# Fitting a nanobody to a maltose O-acetyltransferase domain

How do you grip a surface where greasy side chains lie among exposed backbone groups and charged lysines? Nonpolar patches need close cover, while any polar group that gets buried needs a new partner to replace water. This site, on a maltose O-acetyltransferase domain protein from Lactobacillaceae, poses both problems along its strands and loops.

The target sequence: MTILNNVLIGMEKRGKRAGIPLIGSKVHIASGAVIVGKVKIGNNVLIAANSFVNFDVPDNSIVIGNKIIKNDKATDSYI

The starting binder, a 113-residue nanobody: QVQLQESGGGLVQAGGSLRLSCAASGNIFSSNPNGWYRQAPGKEREFVAAILRDDRTNYADSVKGRFTISRDNAKNTVYLQMNSLKPEDTAVYYCASLAYGYWGQGTQVTVSS

Structure prediction before any mutation:
């Protein structure tokens, strides 16, 4: 797992997403990204810069902003 | 340090076109620019377009069919062709390396009605 500068991975105390993120293998989290609450981030996932993630992300995905794009080379294309 | 330099901004009438360019310079290993974001006054920076390593492209809904991202990997340069411009497209446009979060200083695009 690679985490760049100014990344926030945080707990949510209230609501449906109370808890902490669970993060899979081969996950790259770019600068300024925020991942909060009880969400599951799958394997082979790139979280692009400044993305805000309070939702589950399936395996083999790129997250840009709040959009999920399926990509089986998600982390290979940028690392 | 990676430096990204946007160019091609300016003032254009509604319905017009502009082509933005962004080149990376400096001593870099894997900081190819591959995306564009924009920020209008008083708004958050929003995603505009991305081109992935496998050449797949993705666009914000507000620009689909009007904007085209392309790149020249030999020059480490990304382009944004903006057609059918609207006043709502007025913003500072930033190129970026999506995986690293490197940003240029931005280029102003102003679309007059």

All structures and binding effects described here are inferred by computation, not observed in experiments. Numbering is sequential along each chain, with no antibody scheme applied.

At the start, the binder's CDR3 loop meets target L4, H28, S31, L46, A48, A49 and Y78, while CDR2 reaches I69, K70, S77 and Y78. The framework joins in, notably with F47 against target I64 and D61 in a salt bridge with target K67. Each variant is built on, and compared with, the best design so far, called the parent sequence.

## A99S

Binder A99, in CDR3, rests against target L46 and Y78 and hydrogen-bonds through its backbone to H28. Serine adds a hydroxyl to this small side chain.

Predicted affinity is about the same, so the parent stays. The H28 bond survives, but the nonpolar contacts go, as does binder R53's hydrogen bond to the target S77 backbone. Those lost contacts appear to be dispensable.

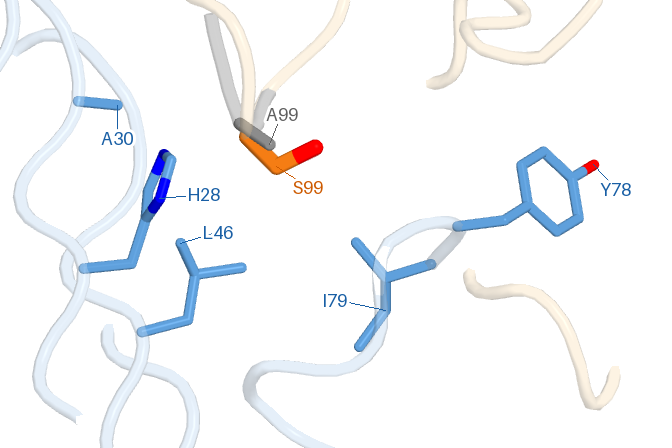
A99S near target H28, L46 and Y78, with the old side chain in gray, the new one in orange and target residues in blue. Here and below, any dashes link polar atoms that lie close in one sampled model; the description keeps to bonds found in a majority of the models.

## A99Y

The same alanine, beside target L46 and Y78, now becomes a large aromatic residue.

The model finds this variant about as likely to bind as the parent, and alanine remains. Tyrosine keeps the backbone bond and spreads across target H28, L46, T75, S77, Y78 and I79. There seems to be room here, but covering more surface brings no evident reward.

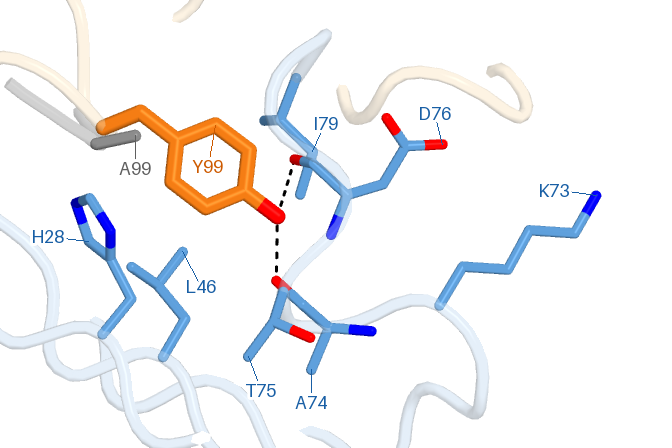
A99Y among target H28, L46, T75 and I79.

## L52F and G101Y

Binder L52, in CDR2, leans on target Y78, while G101, in CDR3, only grazes target S31 and A49. Both gain aromatic rings.

Predicted affinity decreases, and the pair is dropped. The model cannot place this variant reliably, so there are no new contacts to interpret. Crowding is plausible, but either ring could be responsible.

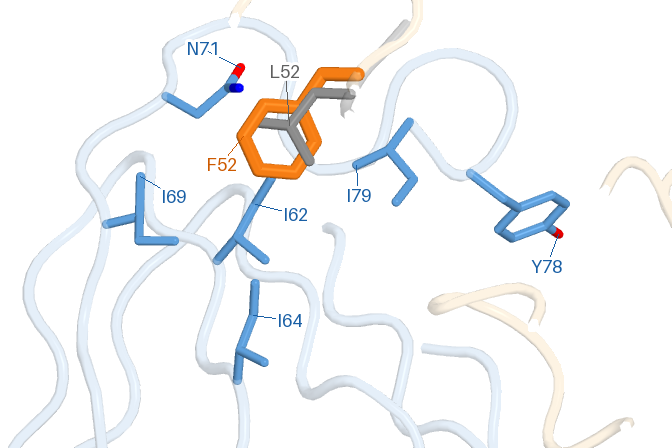
L52F with target I62, I64, I69 and Y78.

## N58Y and A99M

In CDR2, binder N58 lies against target I69. It becomes tyrosine, while A99, next to target L46 and Y78, becomes a flexible methionine.

Together they leave predicted affinity essentially unchanged, and neither is kept. Y58 still meets I69, M99 touches H28 and I79, and binder R53 loses its packing against S77. Every residue tried at 99 preserves the backbone bond to H28, which may be why its side chain matters so little.

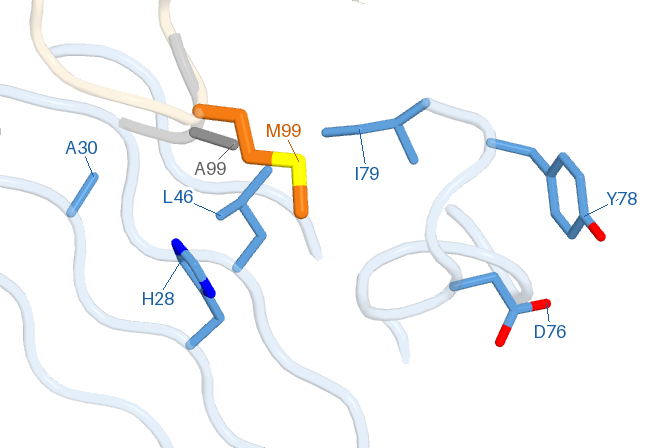
A99M near target H28, L46, Y78 and I79.

## Y59R

Binder Y59, in CDR2, has only a marginal contact with target K67. Arginine puts a positive charge in its place.

No real shift in affinity is predicted, so tyrosine stays. Arginine is just as loosely associated with K67, probably too far away for the like charges to matter.

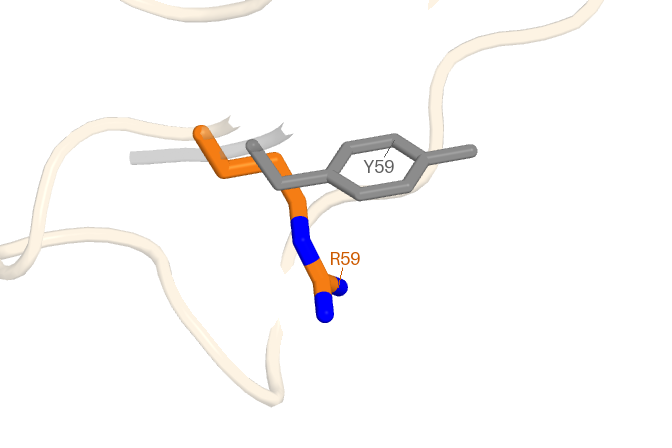
Y59R, with no target residue close enough to be drawn.

## L52N

Binder L52, the neighbor of target Y78, now changes alone, to a polar residue of similar size.

This change is expected to reduce affinity and is discarded. No dependable binding pose emerges. A reasonable inference is that an amide, which pays a price for leaving water, is a poor substitute for leucine against an aromatic ring.

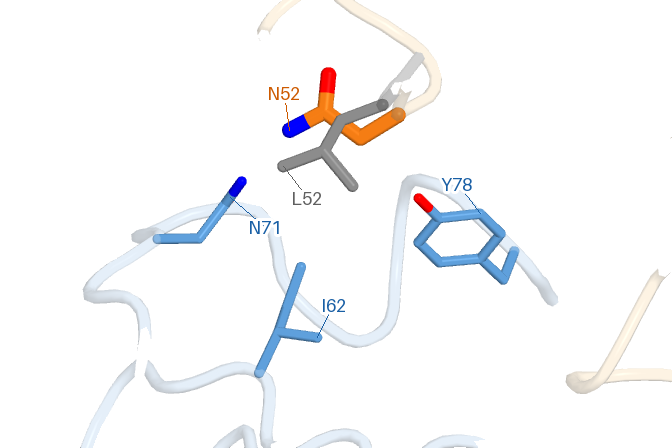
L52N laid onto the parent's pose, near target I62, N71 and Y78.

## A50P and D54E

Two CDR2 residues have only glancing contacts: binder A50 with target I64, and D54 with target N71. Proline restricts the backbone at the first, and glutamate lengthens the acid at the second.

By the model, the variant is less likely to bind, so the parent stands. Its position on the target is uncertain. Proline might disturb the strand leading into CDR2, though its effect cannot be separated from that of glutamate.

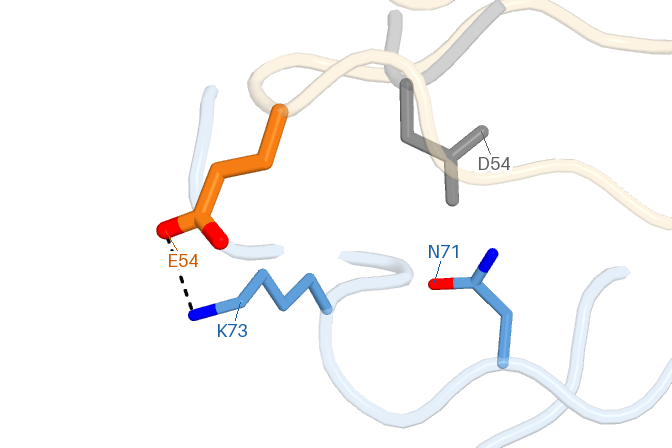
D54E beside target N71 and K73.

## Y100M

Binder Y100, in CDR3, sits against target L4 and hydrogen-bonds through its backbone to S31. Methionine replaces the ring with a slimmer nonpolar chain.

Predicted affinity holds steady, and the change is not adopted. M100 merely brushes L4 and S31, suggesting that tyrosine's contacts contribute little overall.

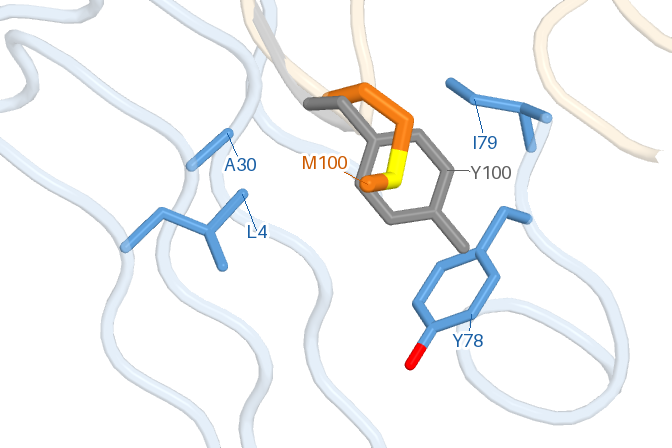
Y100M with target L4, A30, Y78 and I79.

## N58H and Y100S

Binder N58, against target I69, becomes histidine. Y100, which touches target L4 and bonds to S31, shrinks to serine.

Predicted affinity is higher, and this variant becomes the parent sequence. H58 keeps the I69 contact. S100 gives up L4 but adds a backbone-to-backbone hydrogen bond with S31, while binder R53 no longer rests against S77. A smaller residue may let CDR3 settle closer, or histidine may cover I69 better. Neither change is tested alone, so the credit belongs to the pair.

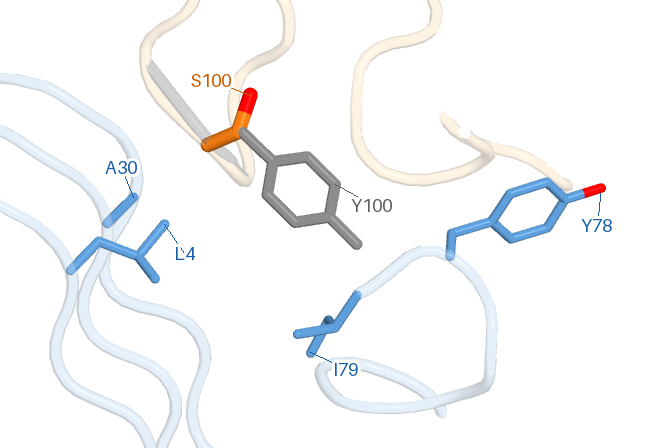
Y100S near target L4, A30, Y78 and I79.

## L98I

In the new parent, binder L98 in CDR3 is held by a backbone-to-backbone hydrogen bond with target A49. Isoleucine has the same atoms but branches closer to the backbone.

The swap is expected to enhance affinity, and I98 is carried forward. The hydrogen bond persists, the side chain nestles against target A48 and I64, and framework Y37 gains packing with A49. With size and greasiness nearly constant, a better match of shape is the likely explanation.

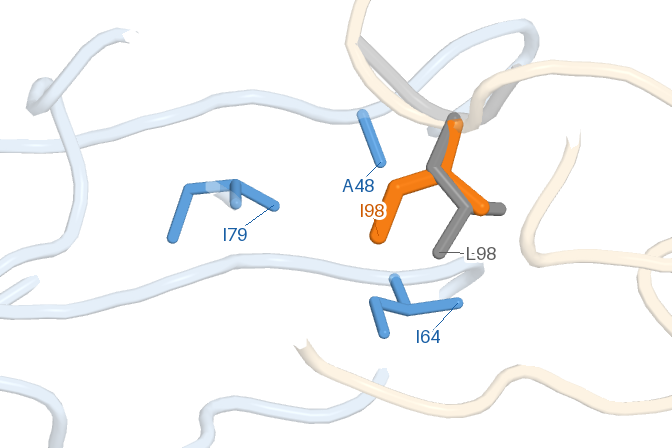
L98I with target A48, I64 and I79.

## I98R

Binder I98, in contact with target A48 and I64 and bonded to the A49 backbone, becomes a long, charged arginine.

Predicted affinity is far lower, so isoleucine stays. The model finds no convincing arrangement for the complex. Arginine would presumably have to bury its charge among nonpolar groups, in a space that suits a compact hydrocarbon.

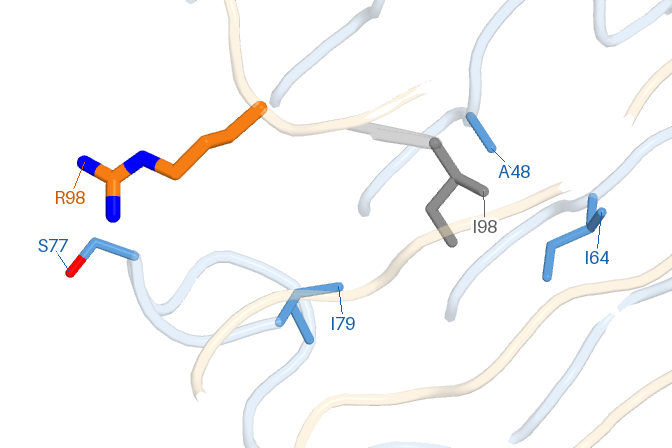
I98R laid onto the parent's pose, among target A48, I64, S77 and I79.

## S30T and L52A

Binder S30, in CDR1, has no consistent target contact, and L52 lies against target I62 in this parent. The first gains a methyl group and the second is trimmed to alanine.

The pair lowers predicted affinity and is set aside. T30 still finds no steady partner, and A52 touches Y78 instead of I62. Binder N34 and A50 also meet Y78, while R53 trades its I79 contact for a backbone bond with S77. This rearrangement may be a poor replacement for leucine's fit, although a role for S30T cannot be excluded.

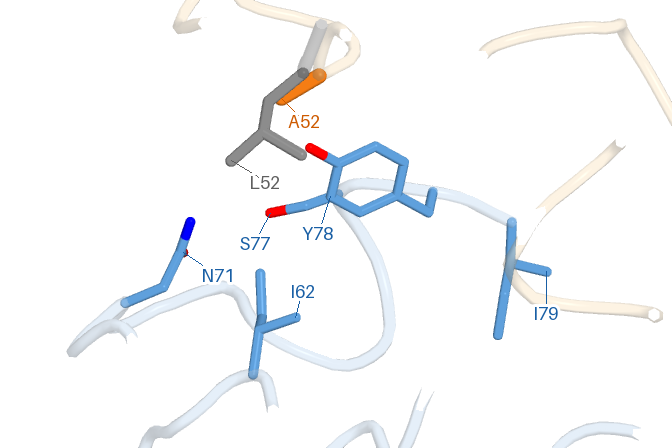
L52A near target I62, Y78 and I79.

## R53K

Binder R53, in CDR2, now lies along target I79. Lysine keeps the positive charge but has a smaller tip.

Binding is about equally likely by the model, and arginine is retained. K53 rests against Y78 instead. Both residues have long hydrocarbon stems, which may serve similarly against this end of the target.

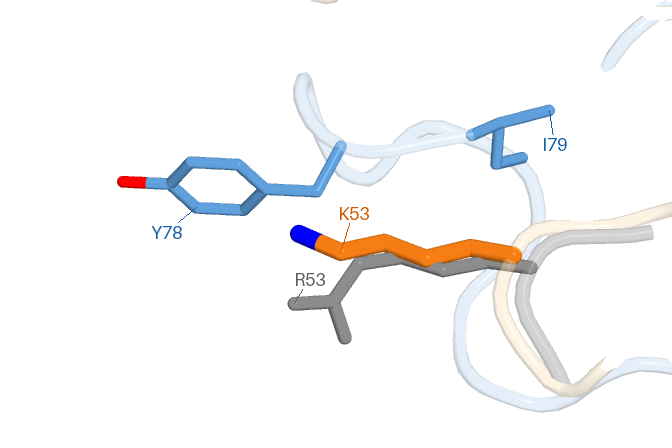
R53K beside target Y78 and I79.

## G101Y

Binder G101 has no side chain and only skims target S31 and A49. This time tyrosine is introduced on its own.

Predicted affinity is lower, so glycine remains. The ring reaches target L4 and binder N32 picks up Y78, but S100 loses its backbone-to-backbone bond with S31. The bulky ring may unsettle CDR3 by more than its new contact repays.

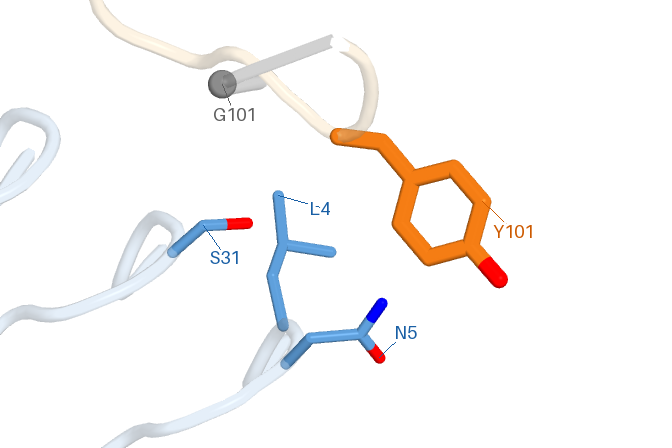
G101Y near target L4, N5 and S31, with the parent laid onto the new pose.

## G101D

The same glycine, at the fringe of target S31 and A49, becomes a short, negatively charged aspartate.

The variant is level with the parent in predicted affinity and is not kept. D101 touches target L4 and hydrogen-bonds to N5, while binder I98 gains L46. The backbone-to-backbone bond between binder S100 and target S31 disappears again, so gains and losses may roughly cancel.

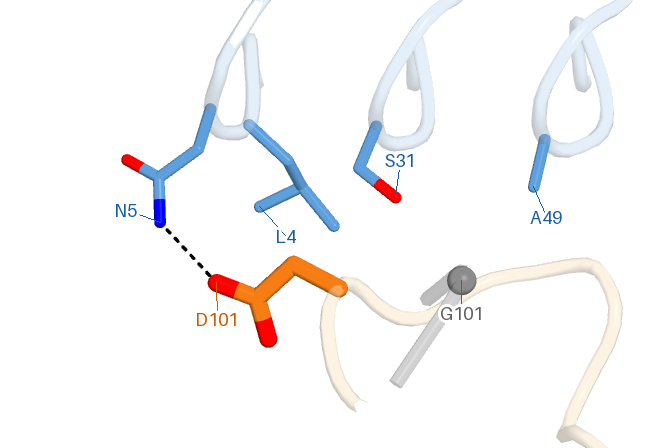
G101D with target L4, N5, S31 and A49.

## G101P

Proline now replaces G101, putting a compact, rigid ring where there was only faint contact with target S31 and A49.

Predicted affinity increases, making this the new parent. P101 fits against S31 and A49, binder S30 reaches S77, and H58 adds I64. Meanwhile S100 loses its hydrogen bonds to S31, and binder W103 leaves A49.

All three replacements at 101 sacrifice the backbone-to-backbone bond at S100, so that loss alone cannot explain their different outcomes. Proline may stand apart because it fills the space beside S31 and A49 and stiffens the loop, whereas tyrosine and aspartate reach toward L4.

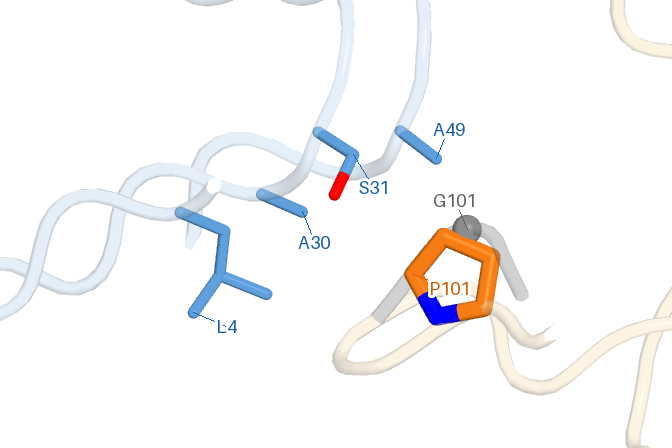
G101P near target L4, A30, S31 and A49.

## What this target wants from a binder

The best design carries N58H, L98I, Y100S and G101P. Its predicted affinity is far higher than that of the starting nanobody, though the modelled interface is only moderately confident.

Its sequence: QVQLQESGGGLVQAGGSLRLSCAASGNIFSSNPNGWYRQAPGKEREFVAAILRDDRTHYADSVKGRFTISRDNAKNTVYLQMNSLKPEDTAVYYCASIASPYWGQGTQVTVSS

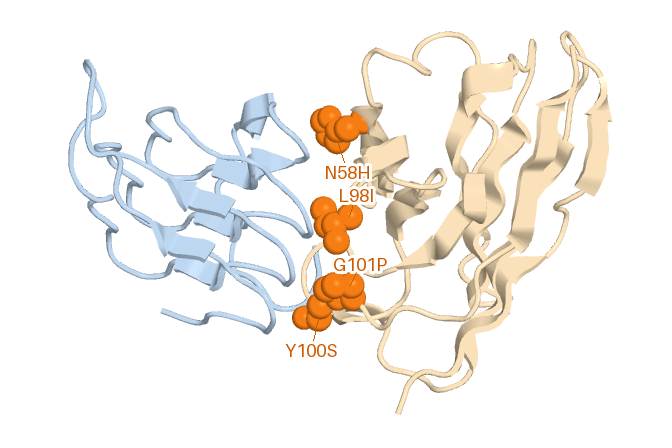
The whole final complex, with the target in pale blue, the binder in pale orange and the side chains that differ from the start as orange spheres.

The predictions favor a compact CDR3 anchored through its backbone, with binder position 98 bonded to target A49 and position 99 to H28. Isoleucine is preferred at 98, where it ends up among target L46, A48, I64 and I79. Proline suits 101, against target S31 and A49. Position 99 accepts small or large side chains, and serine at 100 is favored in combination with histidine at 58, which covers target I64 and I69.

Around that core, the modelled interface uses framework Y37 at target A49, F47 at I64 and D61 opposite K67, although none of these was varied. In CDR2, either arginine or lysine serves at 53, near target Y78 and I79. Leucine is the safest choice at 52, since every variant replacing it, alone or in a pair, has lower predicted affinity.

Above all, the predictions argue against arginine in the nonpolar setting of 98. They also disfavor a bulky ring at 101, a polar amide at 52 and the pairing of A50P with D54E. What they reward is a close fit of modestly sized side chains, more than a wider spread of contacts.